# Varying an antibody Fv against an anti-sigma factor antagonist

The target is an anti-sigma factor antagonist from Bacillota, or possibly one domain of it. The site spans helices and adjoining loops, with acidic, polar and hydrophobic side chains close together.

Target sequence: MKNITIPENFSVEEASEYRKKLNELIENGEKDFTLDFSNCTFIDSTGLGVLVGVYKKCNELNGNFVVQSITNPQVLKIFKLTRLDKVFNIAK

Starting antibody Fv: VH: QLQLQESGPGLVKPSETLTLTCTVSGGSISNRKYYWVWIRQPPGKGLEWIGHIYPSGITFYNPSLKSRVTVSVDTSKNQFSLKLNSVAATDTALYYCARADKKYGHGALDIWGQGTLVTVSS VL: QSALTQPASVSGSPGQSITISCTGTSSDVLGTYQASWYQQHPGKAPELMIYKASNRLSGVSDRFSGSKSGNTASLTISGLQAEDEADYYCSSYTFNNQLVFGGGTKLTVL

Predicted starting complex, target first:
């Protein structure tokens, strides 16, 4: 299980850097991820797209994908409005 | 102290291309804490976002202008630029460049240039 | 045509409090993201005053306060002074990385 801390601002440039990082881990055989949102206060369509892409890859590999510690109300609202709170495994 | 200065023509003929440049001084355009924004204001009217660019070159544009607009960054000159094709009288406006500092949340423009008036006229 | 609706004008007398509203036309605008507020004096560039709905930029008087409820952001100016006469704009950033400005509100101090 790989533990990844999501940055405070998970959008555009920051999200693109994490897309590369997570894709490299997957290419190296990693299939089980916990993404820690405790520091994240902002997410946009770029950031959410990274999560969906990694989620799909984990499922293809029969791995695990967990979103953890969503503490910011705006971030939580984005997950709810997109209904990804019902798709992702969300831990406290 | 970081400052922004717009430069470019004050008069452009219809159907021509408007090119404006914003020079950043007192800081680096490559600093990933910021992104760089073009806004315009027709005389006596409100503010209209044109587009913005991140230091990496990633861009976003107002859908109403997207077919005619390009924003670019030149890190060697510490400048970013606006190119607006096929201008018409409705493109007459005061044009501002601005900085968005991510610490103030997204879309909060904490530093503005003084603005440059562009008139589109025959 | 703006996704953020502001009154065209407001007025008040010196010493009074006034409030300028900014309402999103969809739940994505101001329902999820926070407003910024700008003051623009005639002939001058806009200046950022409020960010993240309620935080004052350094140097902004505590007579200015911001709040947000649902899809509506509000800017309140207490102890109205002559120099507060200006145009005021709200703005919001969207999920798809668009920046939206309200139509602006002209404040007149009587």
């Amino acid at each position: 299980m790989k533990n990844i801390t999501i940055p405070e601002n998970f959008s555009v440039e920051e999200a693109s850097e994490y897309r590369k990082k997570l894709n490299e881990l997957i290419e190296n055989g990693e299939k089980d991820f916990t993404l820690d949102f405790s520091n994240c206060t902002f997410i946009d369509s770029t950031g959410l797209g990274v999560l969906v892409g990694v989620y799909k890859k984990c499922n293809e590999l029969n791995g695990n994908f967990v979103v953890q510690s969503i503490t910011n109300p705006q971030v939580l609202k984005i997950f709810k409005l997109t209904r990804l709170d019902k798709v992702f495994n969300i831990a406290k | 102290q970081l400052q922004l200065q717009e430069s470019g023509p004050g008069l452009v003929k219809p159907s021509e291309t408007l090119t404006l440049t914003c020079t950043v001084s007192g800081g680096s355009i490559s600093n990933r804490k910021y992104y760089w924004v073009w806004i315009r204001q027709p005389p006596g009217k409100g503010l209209e976002w044109i587009g913005h660019i991140y230091p990496s070159g990633i861009t976003f544009y107002n859908p109403s202008l997207k077919s005619r607009v390009t924003v670019s960054v030149d890190t060697s000159k510490n400048q970013f630029s606006l190119k607006l094709n096929s201008v018409a009288a409705t493109d007459t406006a005061l044009y501002y460049c601005a900085r968005a500092d991510k610490k103030y949340g997204h879309g909060a423009l904490d530093i503005w240039g003084q603005g440059t008036l562009v008139t589109v006229s025959s | 045509q703006s996704a953020l609706t502001q009154p065209a004008s407001v007025s008040g007398s010196p010493g009074q409090s006034i409030t300028i509203s900014c309402t999103g036309t969809s739940s994505d605008v101001l329902g999820t993201y926070q407003a910024s507020w700008y003051q623009q004096h005639p002939g001058k560039a806009p200046e950022l005053m409020i960010y993240k709905a309620s935080n004052r930029l350094s140097g902004v008087s505590d007579r200015f306060s911001g709040s947000k409820s649902g899809n509506t952001a509000s800017l309140t100016i207490s102890g109205l002074q002559a120099e507060d006469e200006a145009d005021y704009y709200c703005s919001s950033y969207t999920f798809n990385n668009q920046l939206v400005f309200g139509g602006g509100t002209k404040l007149t101090v009587l």

All structures and outcomes here are predicted by a model, not measured, and real binding may differ. Numbering is sequential along each chain shown. Antibody residues are marked heavy or light, and all others belong to the target. Each trial is built on and compared with the best design so far, called the template.

## 1. What happens on changing light threonine 32 to phenylalanine and light glutamine 34 to aspartate?

The modelled interaction gets stronger, and both replacements enter the template. In CDR-L1, light Thr32 rests against Ile78, while the larger phenylalanine also reaches Leu81. Light Asp34 only grazes Gln74, where the glutamine had no stable contact.

Elsewhere, light Phe95 gains Thr82, and light Lys68 in the framework comes near the similarly charged Lys77. Better hydrophobic coverage probably explains the gain, though neither replacement is tested alone.

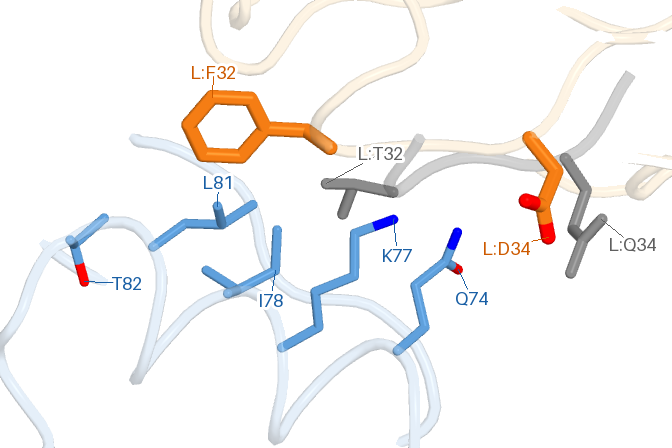
Light threonine 32 to phenylalanine and light glutamine 34 to aspartate near Gln74, Ile78 and Leu81, with old side chains gray, new ones orange and target residues blue. Each close-up shows one of several predicted models, with close polar atoms joined by dashes; the discussion ignores those that don't recur across predictions.

## 2. What follows from heavy arginine 32 to asparagine with heavy isoleucine 58 to valine?

This pair weakens the modelled interaction, so the template stays. Heavy Arg32 in CDR-H1 forms salt bridges with Glu13 and Glu17, whereas the short, neutral asparagine only brushes Glu13 and Glu14. In CDR-H2, heavy Val58 keeps the isoleucine's contact with Val12 but misses Glu13. Lost charge pairing and reduced packing may both contribute.

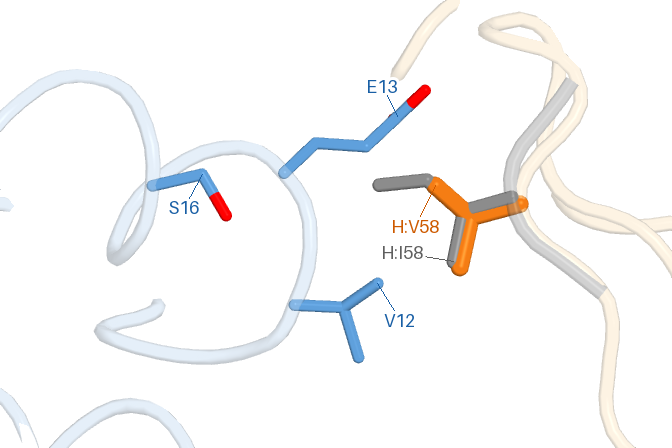
Heavy isoleucine 58 to valine beside Val12, Glu13 and Ser16.

## 3. How do light leucine 30 to valine, phenylalanine 95 to isoleucine and asparagine 97 to proline fare?

They make the modelled interaction much weaker and are set aside. In CDR-L3, light Phe95 lies against Asp44, Ser45, Leu48, Ile78 and Thr82. Isoleucine keeps the backbone-to-backbone hydrogen bond with Ser45 but packs only against Asp44 and Leu48. Light Pro97 gives up a hydrogen bond to Asp44, and light Val30 loses a faint contact with Lys77. The missing ring is a plausible cause, but the effects are mixed together.

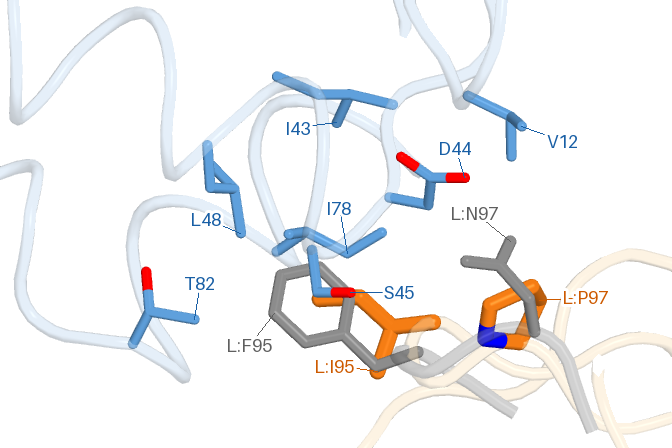
Light phenylalanine 95 to isoleucine and light asparagine 97 to proline near Asp44, Ser45 and Leu48.

## 4. What about heavy tyrosine 54 to valine with light phenylalanine 95 to glutamine?

The modelled interaction becomes far weaker, and neither is kept. Heavy Tyr54 in CDR-H2 covers Val12 and Glu13, while valine reaches only Glu13. Light Gln95 retains the backbone pairing with Ser45 and touches Ile78, but loses the ring's other packing. The hydrogen bond from the light Gly31 backbone to Lys77 also disappears. A flexible, polar amide seems a poor substitute for a broad hydrophobic face.

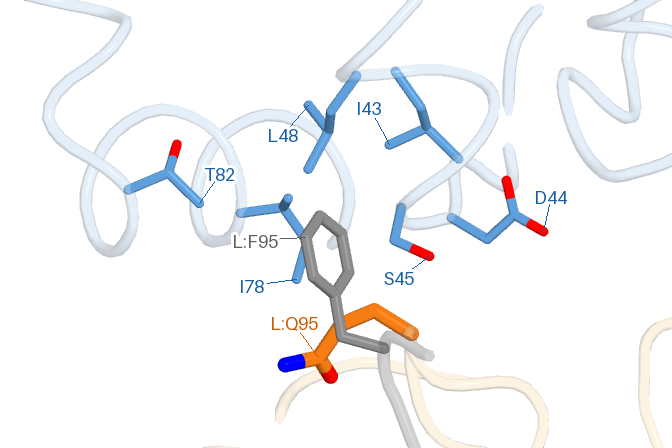
Light phenylalanine 95 to glutamine with Ser45, Leu48, Ile78 and Thr82.

## 5. What do heavy tyrosine 54 to threonine and light tyrosine 33 to phenylalanine do?

Together they leave the modelled interaction much weaker, and the template stands. Heavy Thr54 gains a hydrogen bond to Glu13 but loses Val12. Light Tyr33 in CDR-L1 hydrogen-bonds to the Ile43 backbone and sits against Phe42, Gln74 and Ile78, whereas phenylalanine merely skims Gln74. Since phenylalanine lacks only the hydroxyl, that group may be what holds the ring in place.

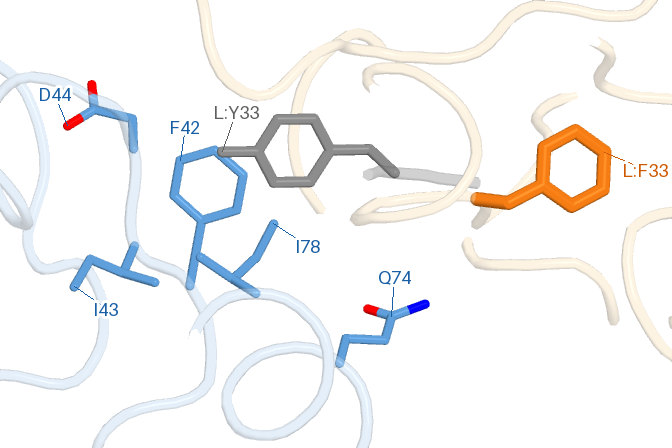
Light tyrosine 33 to phenylalanine near Phe42, Ile43 and Gln74.

## 6. What comes of light tyrosine 33 to methionine and light tyrosine 93 to tryptophan?

A far weaker modelled interaction results, so both are dropped. Light Met33 keeps only the Phe42 contact and cannot supply the tyrosine's hydrogen bond to Ile43. In CDR-L3, light Trp93 meets Phe42 as its predecessor does. Light Gly31 loses its bond to Lys77, and light Phe95 loses Thr82. The contacts point toward light position 33, although the bulkier tryptophan may share the blame.

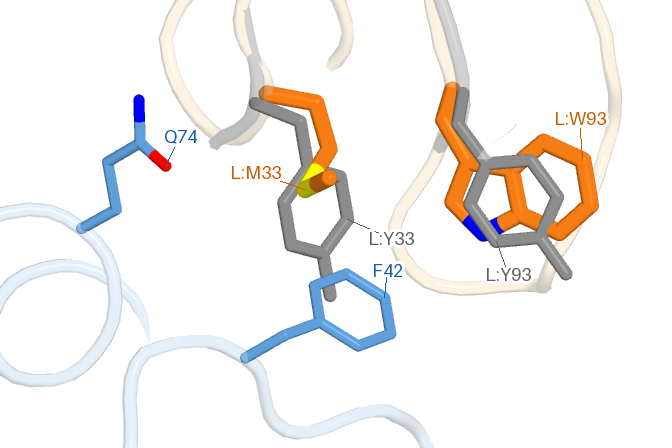
Light tyrosine 33 to methionine and light tyrosine 93 to tryptophan near Phe42 and Gln74, with the old binder overlaid on the new pose.

## 7. How does the design respond to heavy serine 56 to aspartate, light tyrosine 33 to phenylalanine and light phenylalanine 95 to asparagine?

Its modelled interaction gets much weaker, and the template is retained. The variant cannot be placed reliably, so its contacts are unknown. In the template, heavy Ser56 in CDR-H2 hydrogen-bonds to Glu13, which an aspartate might repel. The light chain also gives up the hydroxyl that meets Ile43 and the ring that covers Leu48.

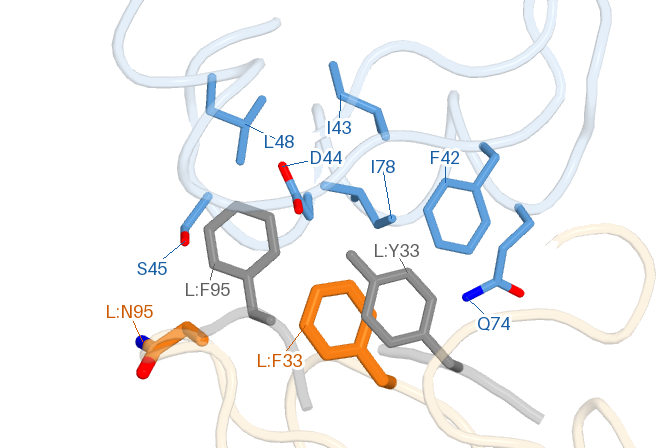
Light phenylalanine 95 to asparagine and light tyrosine 33 to phenylalanine with Phe42, Ile43, Ser45 and Leu48.

## 8. What is the effect of heavy arginine 32 to glycine, light tyrosine 33 to glycine and light tyrosine 93 to threonine?

The modelled interaction weakens sharply, and none is carried forward. Heavy Gly32 has no side chain to pair with Glu13 and Glu17. Light Gly33 and light Thr93 make no lasting contact, whereas both tyrosines lean on Phe42. Stripping side chains from acidic and hydrophobic patches at once probably compounds the loss.

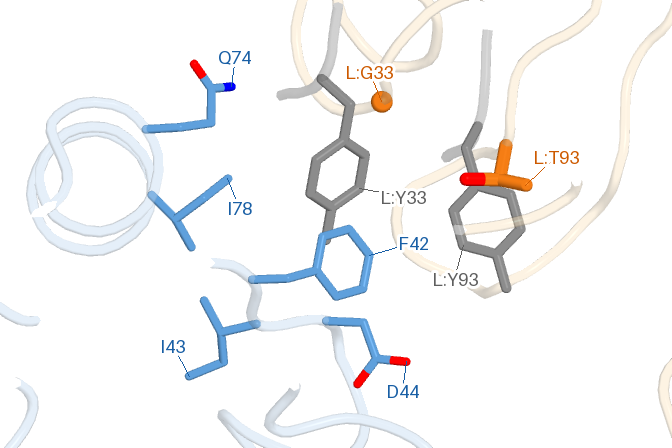
Light tyrosine 33 to glycine and light tyrosine 93 to threonine near Phe42, Ile43 and Ile78.

## 9. What does light asparagine 97 to proline do alone?

It strengthens the modelled interaction and joins the template. The asparagine's hydrogen bond to Asp44 gives way to proline packing against Val12 and Thr46. Light Tyr93 gains hydrogen bonds to Ser11 and Asp44, and heavy His106 settles against Asn9, though light Phe95 loses Ile78.

The compact nonpolar ring may fit this spot better and help position the loop. The setback in trial 3 therefore probably comes from the other replacements or from the combination.

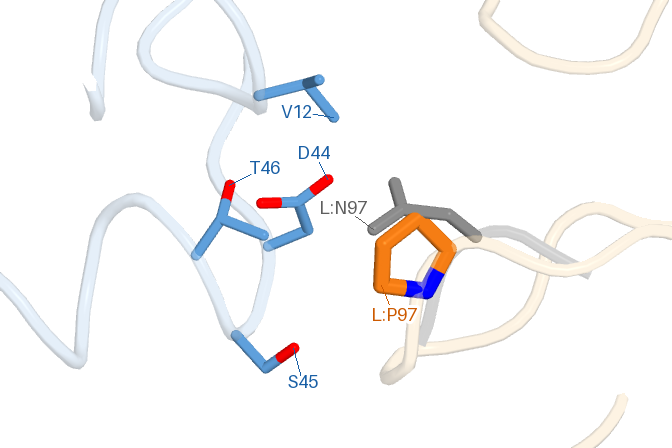
Light asparagine 97 to proline beside Val12, Asp44 and Thr46.

## 10. What about heavy tyrosine 35 to phenylalanine, heavy threonine 59 to alanine and light tyrosine 93 to arginine?

The modelled interaction grows stronger, and all three pass into the template. Light Arg93 keeps the hydrogen bond to Ser11 and the packing against Phe42 and Asp44, while a salt bridge replaces the hydrogen bond to Asp44. Its long, positively charged side chain seems suited to an aromatic ring beside an acid. Neither heavy position has a stable target contact before or after, but indirect contributions remain possible.

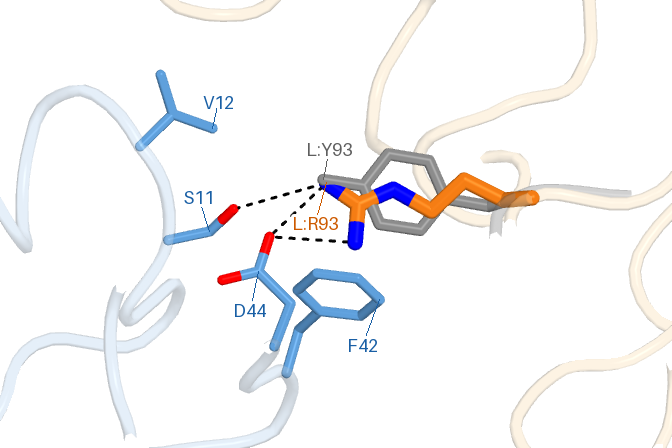
Light tyrosine 93 to arginine with Ser11, Phe42 and Asp44.

## 11. How does heavy arginine 32 to asparagine fare by itself?

The modelled interaction is weaker, so arginine stays. The salt bridges to Glu13 and Glu17 vanish, leaving a glancing contact with Glu13. Hydrogen bonds from heavy His106 to Asn9 and light Arg93 to Ser11 also go. This isolates a replacement from trial 2 and suggests that the acidic helix favors a long, positive partner.

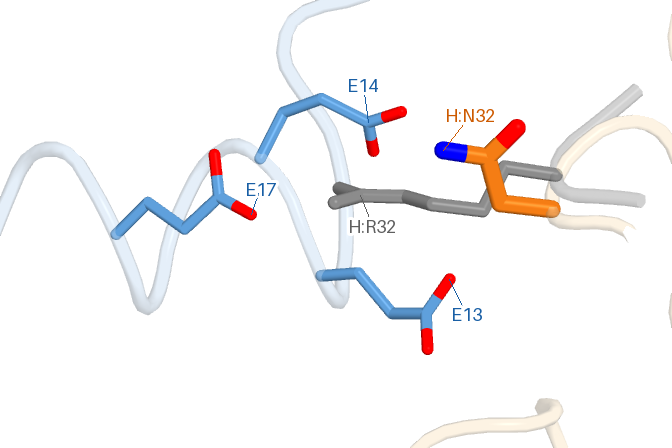
Heavy arginine 32 to asparagine near Glu13, Glu14 and Glu17.

## 12. What happens with heavy arginine 32 to lysine, heavy isoleucine 58 to tyrosine and light proline 97 to serine?

The modelled interaction holds about level, and the template is unchanged. Heavy Lys32 keeps the salt bridge to Glu17 but only packs against Glu13. Heavy Tyr58 adds Ser16 to the contacts with Val12 and Glu13. Light Ser97 loses Thr46 and scarcely reaches Val12, and light Arg93 loses its bond to Ser11. Gains may offset losses, or each change may matter little.

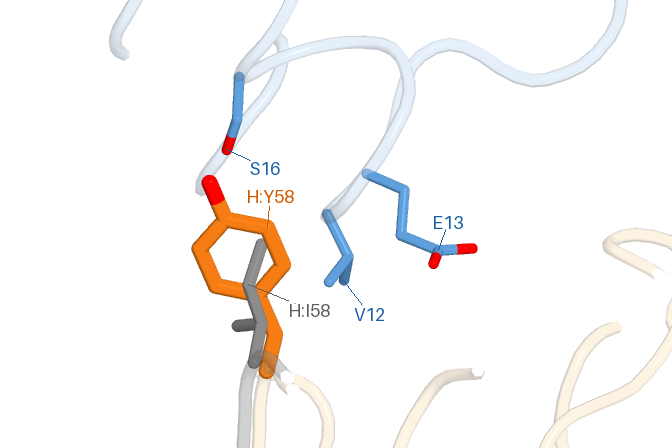
Heavy isoleucine 58 to tyrosine beside Val12, Glu13 and Ser16.

## 13. What follows from heavy serine 56 to glycine, heavy histidine 106 to tyrosine and light valine 29 to isoleucine?

This set makes the modelled interaction far weaker and is discarded. Heavy Gly56 keeps the backbone hydrogen bond to Glu13 but loses the serine's side-chain bond and packing. In CDR-H3, heavy Tyr106 still meets Asn9 and Phe42, adds Ser11, and hydrogen-bonds to Glu14 instead of Asn9. Light Arg93 loses its bond to Ser11, while light position 29 stays without stable contact. The new contacts apparently cannot replace the original hydrogen bonds.

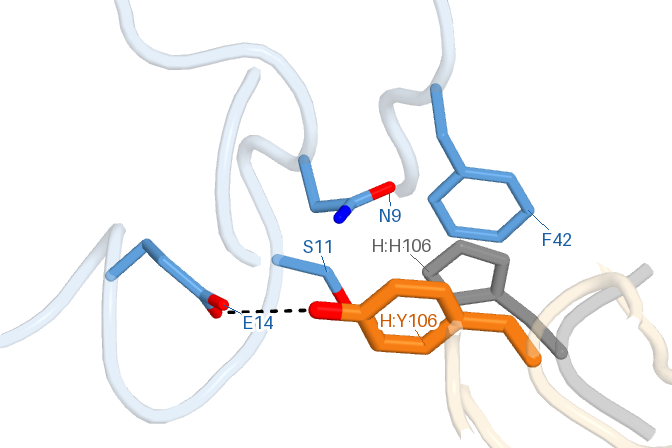
Heavy histidine 106 to tyrosine with Asn9, Ser11, Glu14 and Phe42.

## 14. What do heavy arginine 32 to lysine, heavy serine 56 to asparagine and light phenylalanine 95 to serine bring?

They bring a much weaker modelled interaction and are not adopted. The predicted placement is too uncertain to read contacts from. Since lysine is tolerated in trial 12, likelier causes are disturbing heavy Ser56 at Glu13 or removing the light Phe95 ring from Leu48 and Thr82.

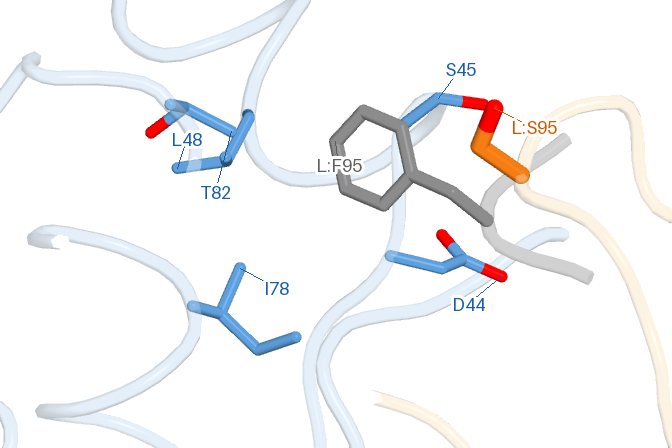
Light phenylalanine 95 to serine near Ser45, Leu48 and Thr82, with the variant overlaid on the template's pose.

## 15. What is the effect of light proline 97 to valine?

The modelled interaction is essentially unchanged, and proline remains. Valine keeps the packing against Val12 but not Thr46. A small nonpolar side chain thus seems sufficient here, without proline's rigid ring.

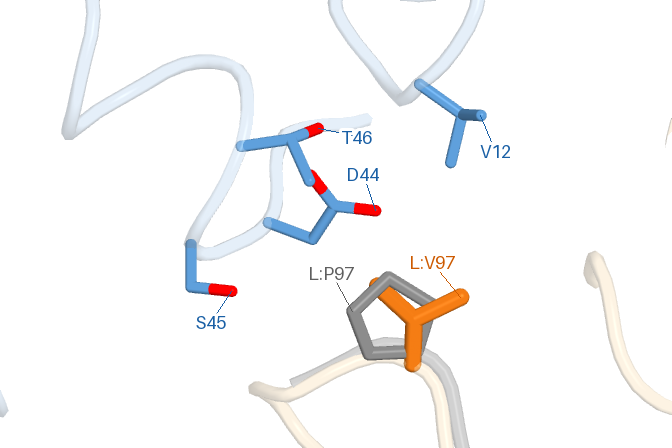
Light proline 97 to valine beside Val12 and Thr46.

## 16. What comes of heavy histidine 106 to phenylalanine with light asparagine 96 to tyrosine?

The pair greatly weakens the modelled interaction and is left out. No dependable pose emerges to explain why. In the template, heavy His106 hydrogen-bonds to Asn9, and light Asn96 in CDR-L3 to Ser45. Phenylalanine cannot make the former bond, and tyrosine may be too large for the latter.

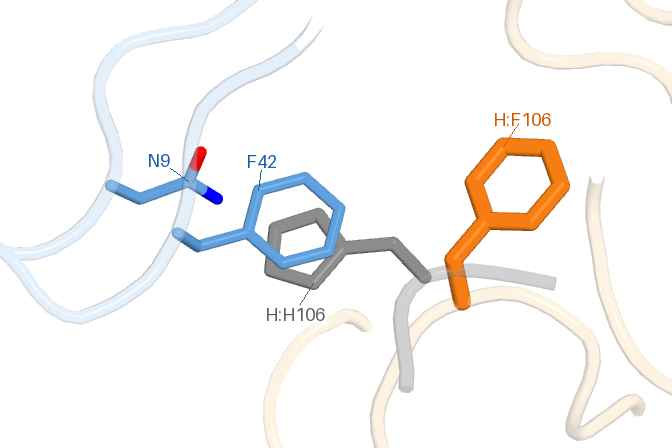
Heavy histidine 106 to phenylalanine with Asn9 and Phe42.

## 17. How do heavy proline 55 to lysine, heavy histidine 106 to tyrosine and light arginine 93 to methionine fare?

The modelled interaction ends up far weaker, so the template holds. Uncharged light Met93 loses the arginine's contacts with Ser11, Phe42 and Asp44. Heavy Tyr106 leaves Asn9 and hydrogen-bonds to Asp44, while heavy Lys55, like the proline, only grazes Glu13. Heavy Arg32 and heavy Lys102 lose their salt bridges to Glu13, and light Phe95 its backbone pairing with Ser45, suggesting a disturbance across the interface.

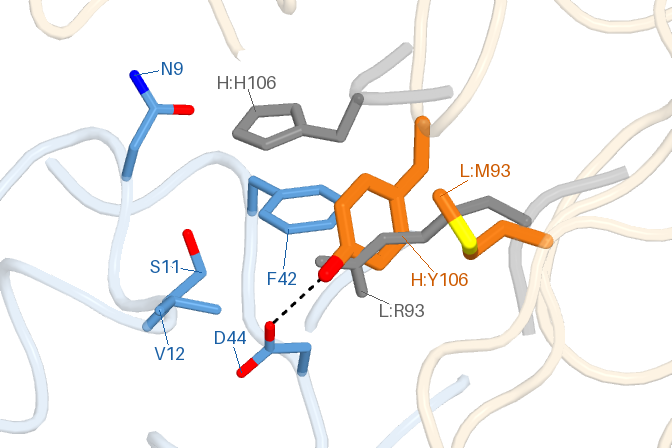
Heavy histidine 106 to tyrosine and light arginine 93 to methionine near Asn9, Ser11, Phe42 and Asp44.

## 18. What does light tyrosine 33 to tryptophan do?

It makes the modelled interaction much weaker, and tyrosine is kept. Tryptophan touches Ile43 and Gln74 as well as Phe42 and Ile78, but loses the hydrogen bond to the Ile43 backbone. Light Arg93 no longer packs against Asp44, nor light Phe95 against Thr82, and moving light Lys68 away from Lys77 does not compensate. As in trials 5, 6 and 8, tyrosine's particular fit and hydroxyl appear hard to replace.

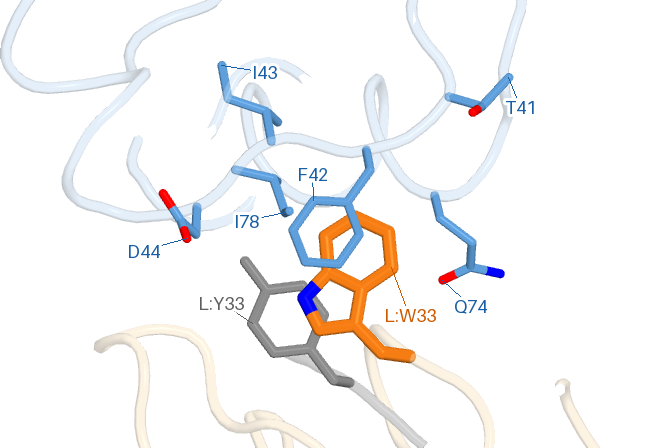
Light tyrosine 33 to tryptophan with Phe42, Ile43, Gln74 and Ile78.

## Which design comes out best?

The best is the template from trial 10, with a confidently predicted interface and a modelled interaction far stronger than the start's. Its light chain carries threonine 32 to phenylalanine, glutamine 34 to aspartate, tyrosine 93 to arginine and asparagine 97 to proline. Its heavy chain carries tyrosine 35 to phenylalanine and threonine 59 to alanine.

Final sequence: VH: QLQLQESGPGLVKPSETLTLTCTVSGGSISNRKYFWVWIRQPPGKGLEWIGHIYPSGIAFYNPSLKSRVTVSVDTSKNQFSLKLNSVAATDTALYYCARADKKYGHGALDIWGQGTLVTVSS VL: QSALTQPASVSGSPGQSITISCTGTSSDVLGFYDASWYQQHPGKAPELMIYKASNRLSGVSDRFSGSKSGNTASLTISGLQAEDEADYYCSSRTFNPQLVFGGGTKLTVL

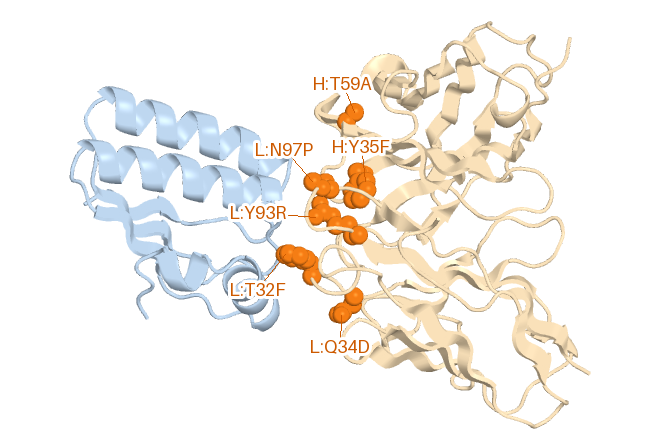
The whole final complex, with the target pale blue, the binder pale orange and side chains that differ from the start as orange spheres.

## What does this target want from a binder?

At the acidic helix, the predictions favor a long, positive side chain at heavy position 32, facing Glu13 and Glu17. Heavy Lys102 and heavy Ser56 also engage Glu13, while heavy Tyr54, heavy Ile58 and heavy Phe60 cover Val12.

Around Phe42 and Asp44, they favor side chains that combine packing with a polar bond: light Tyr33 to the Ile43 backbone, light Arg93 to Asp44 and heavy His106 to Asn9. The hydrophobic patch of Leu48, Ile78 and Leu81 appears to suit phenylalanines at light positions 32 and 95. Light position 97 does well with proline or valine against Val12.

The predictions argue against shortening and neutralizing heavy Arg32 or replacing light Tyr33, even with a ring that touches more of the target. Shrinking light Phe95 and replacing heavy Ser56 or heavy His106 also look best avoided, although that evidence comes only from combined replacements.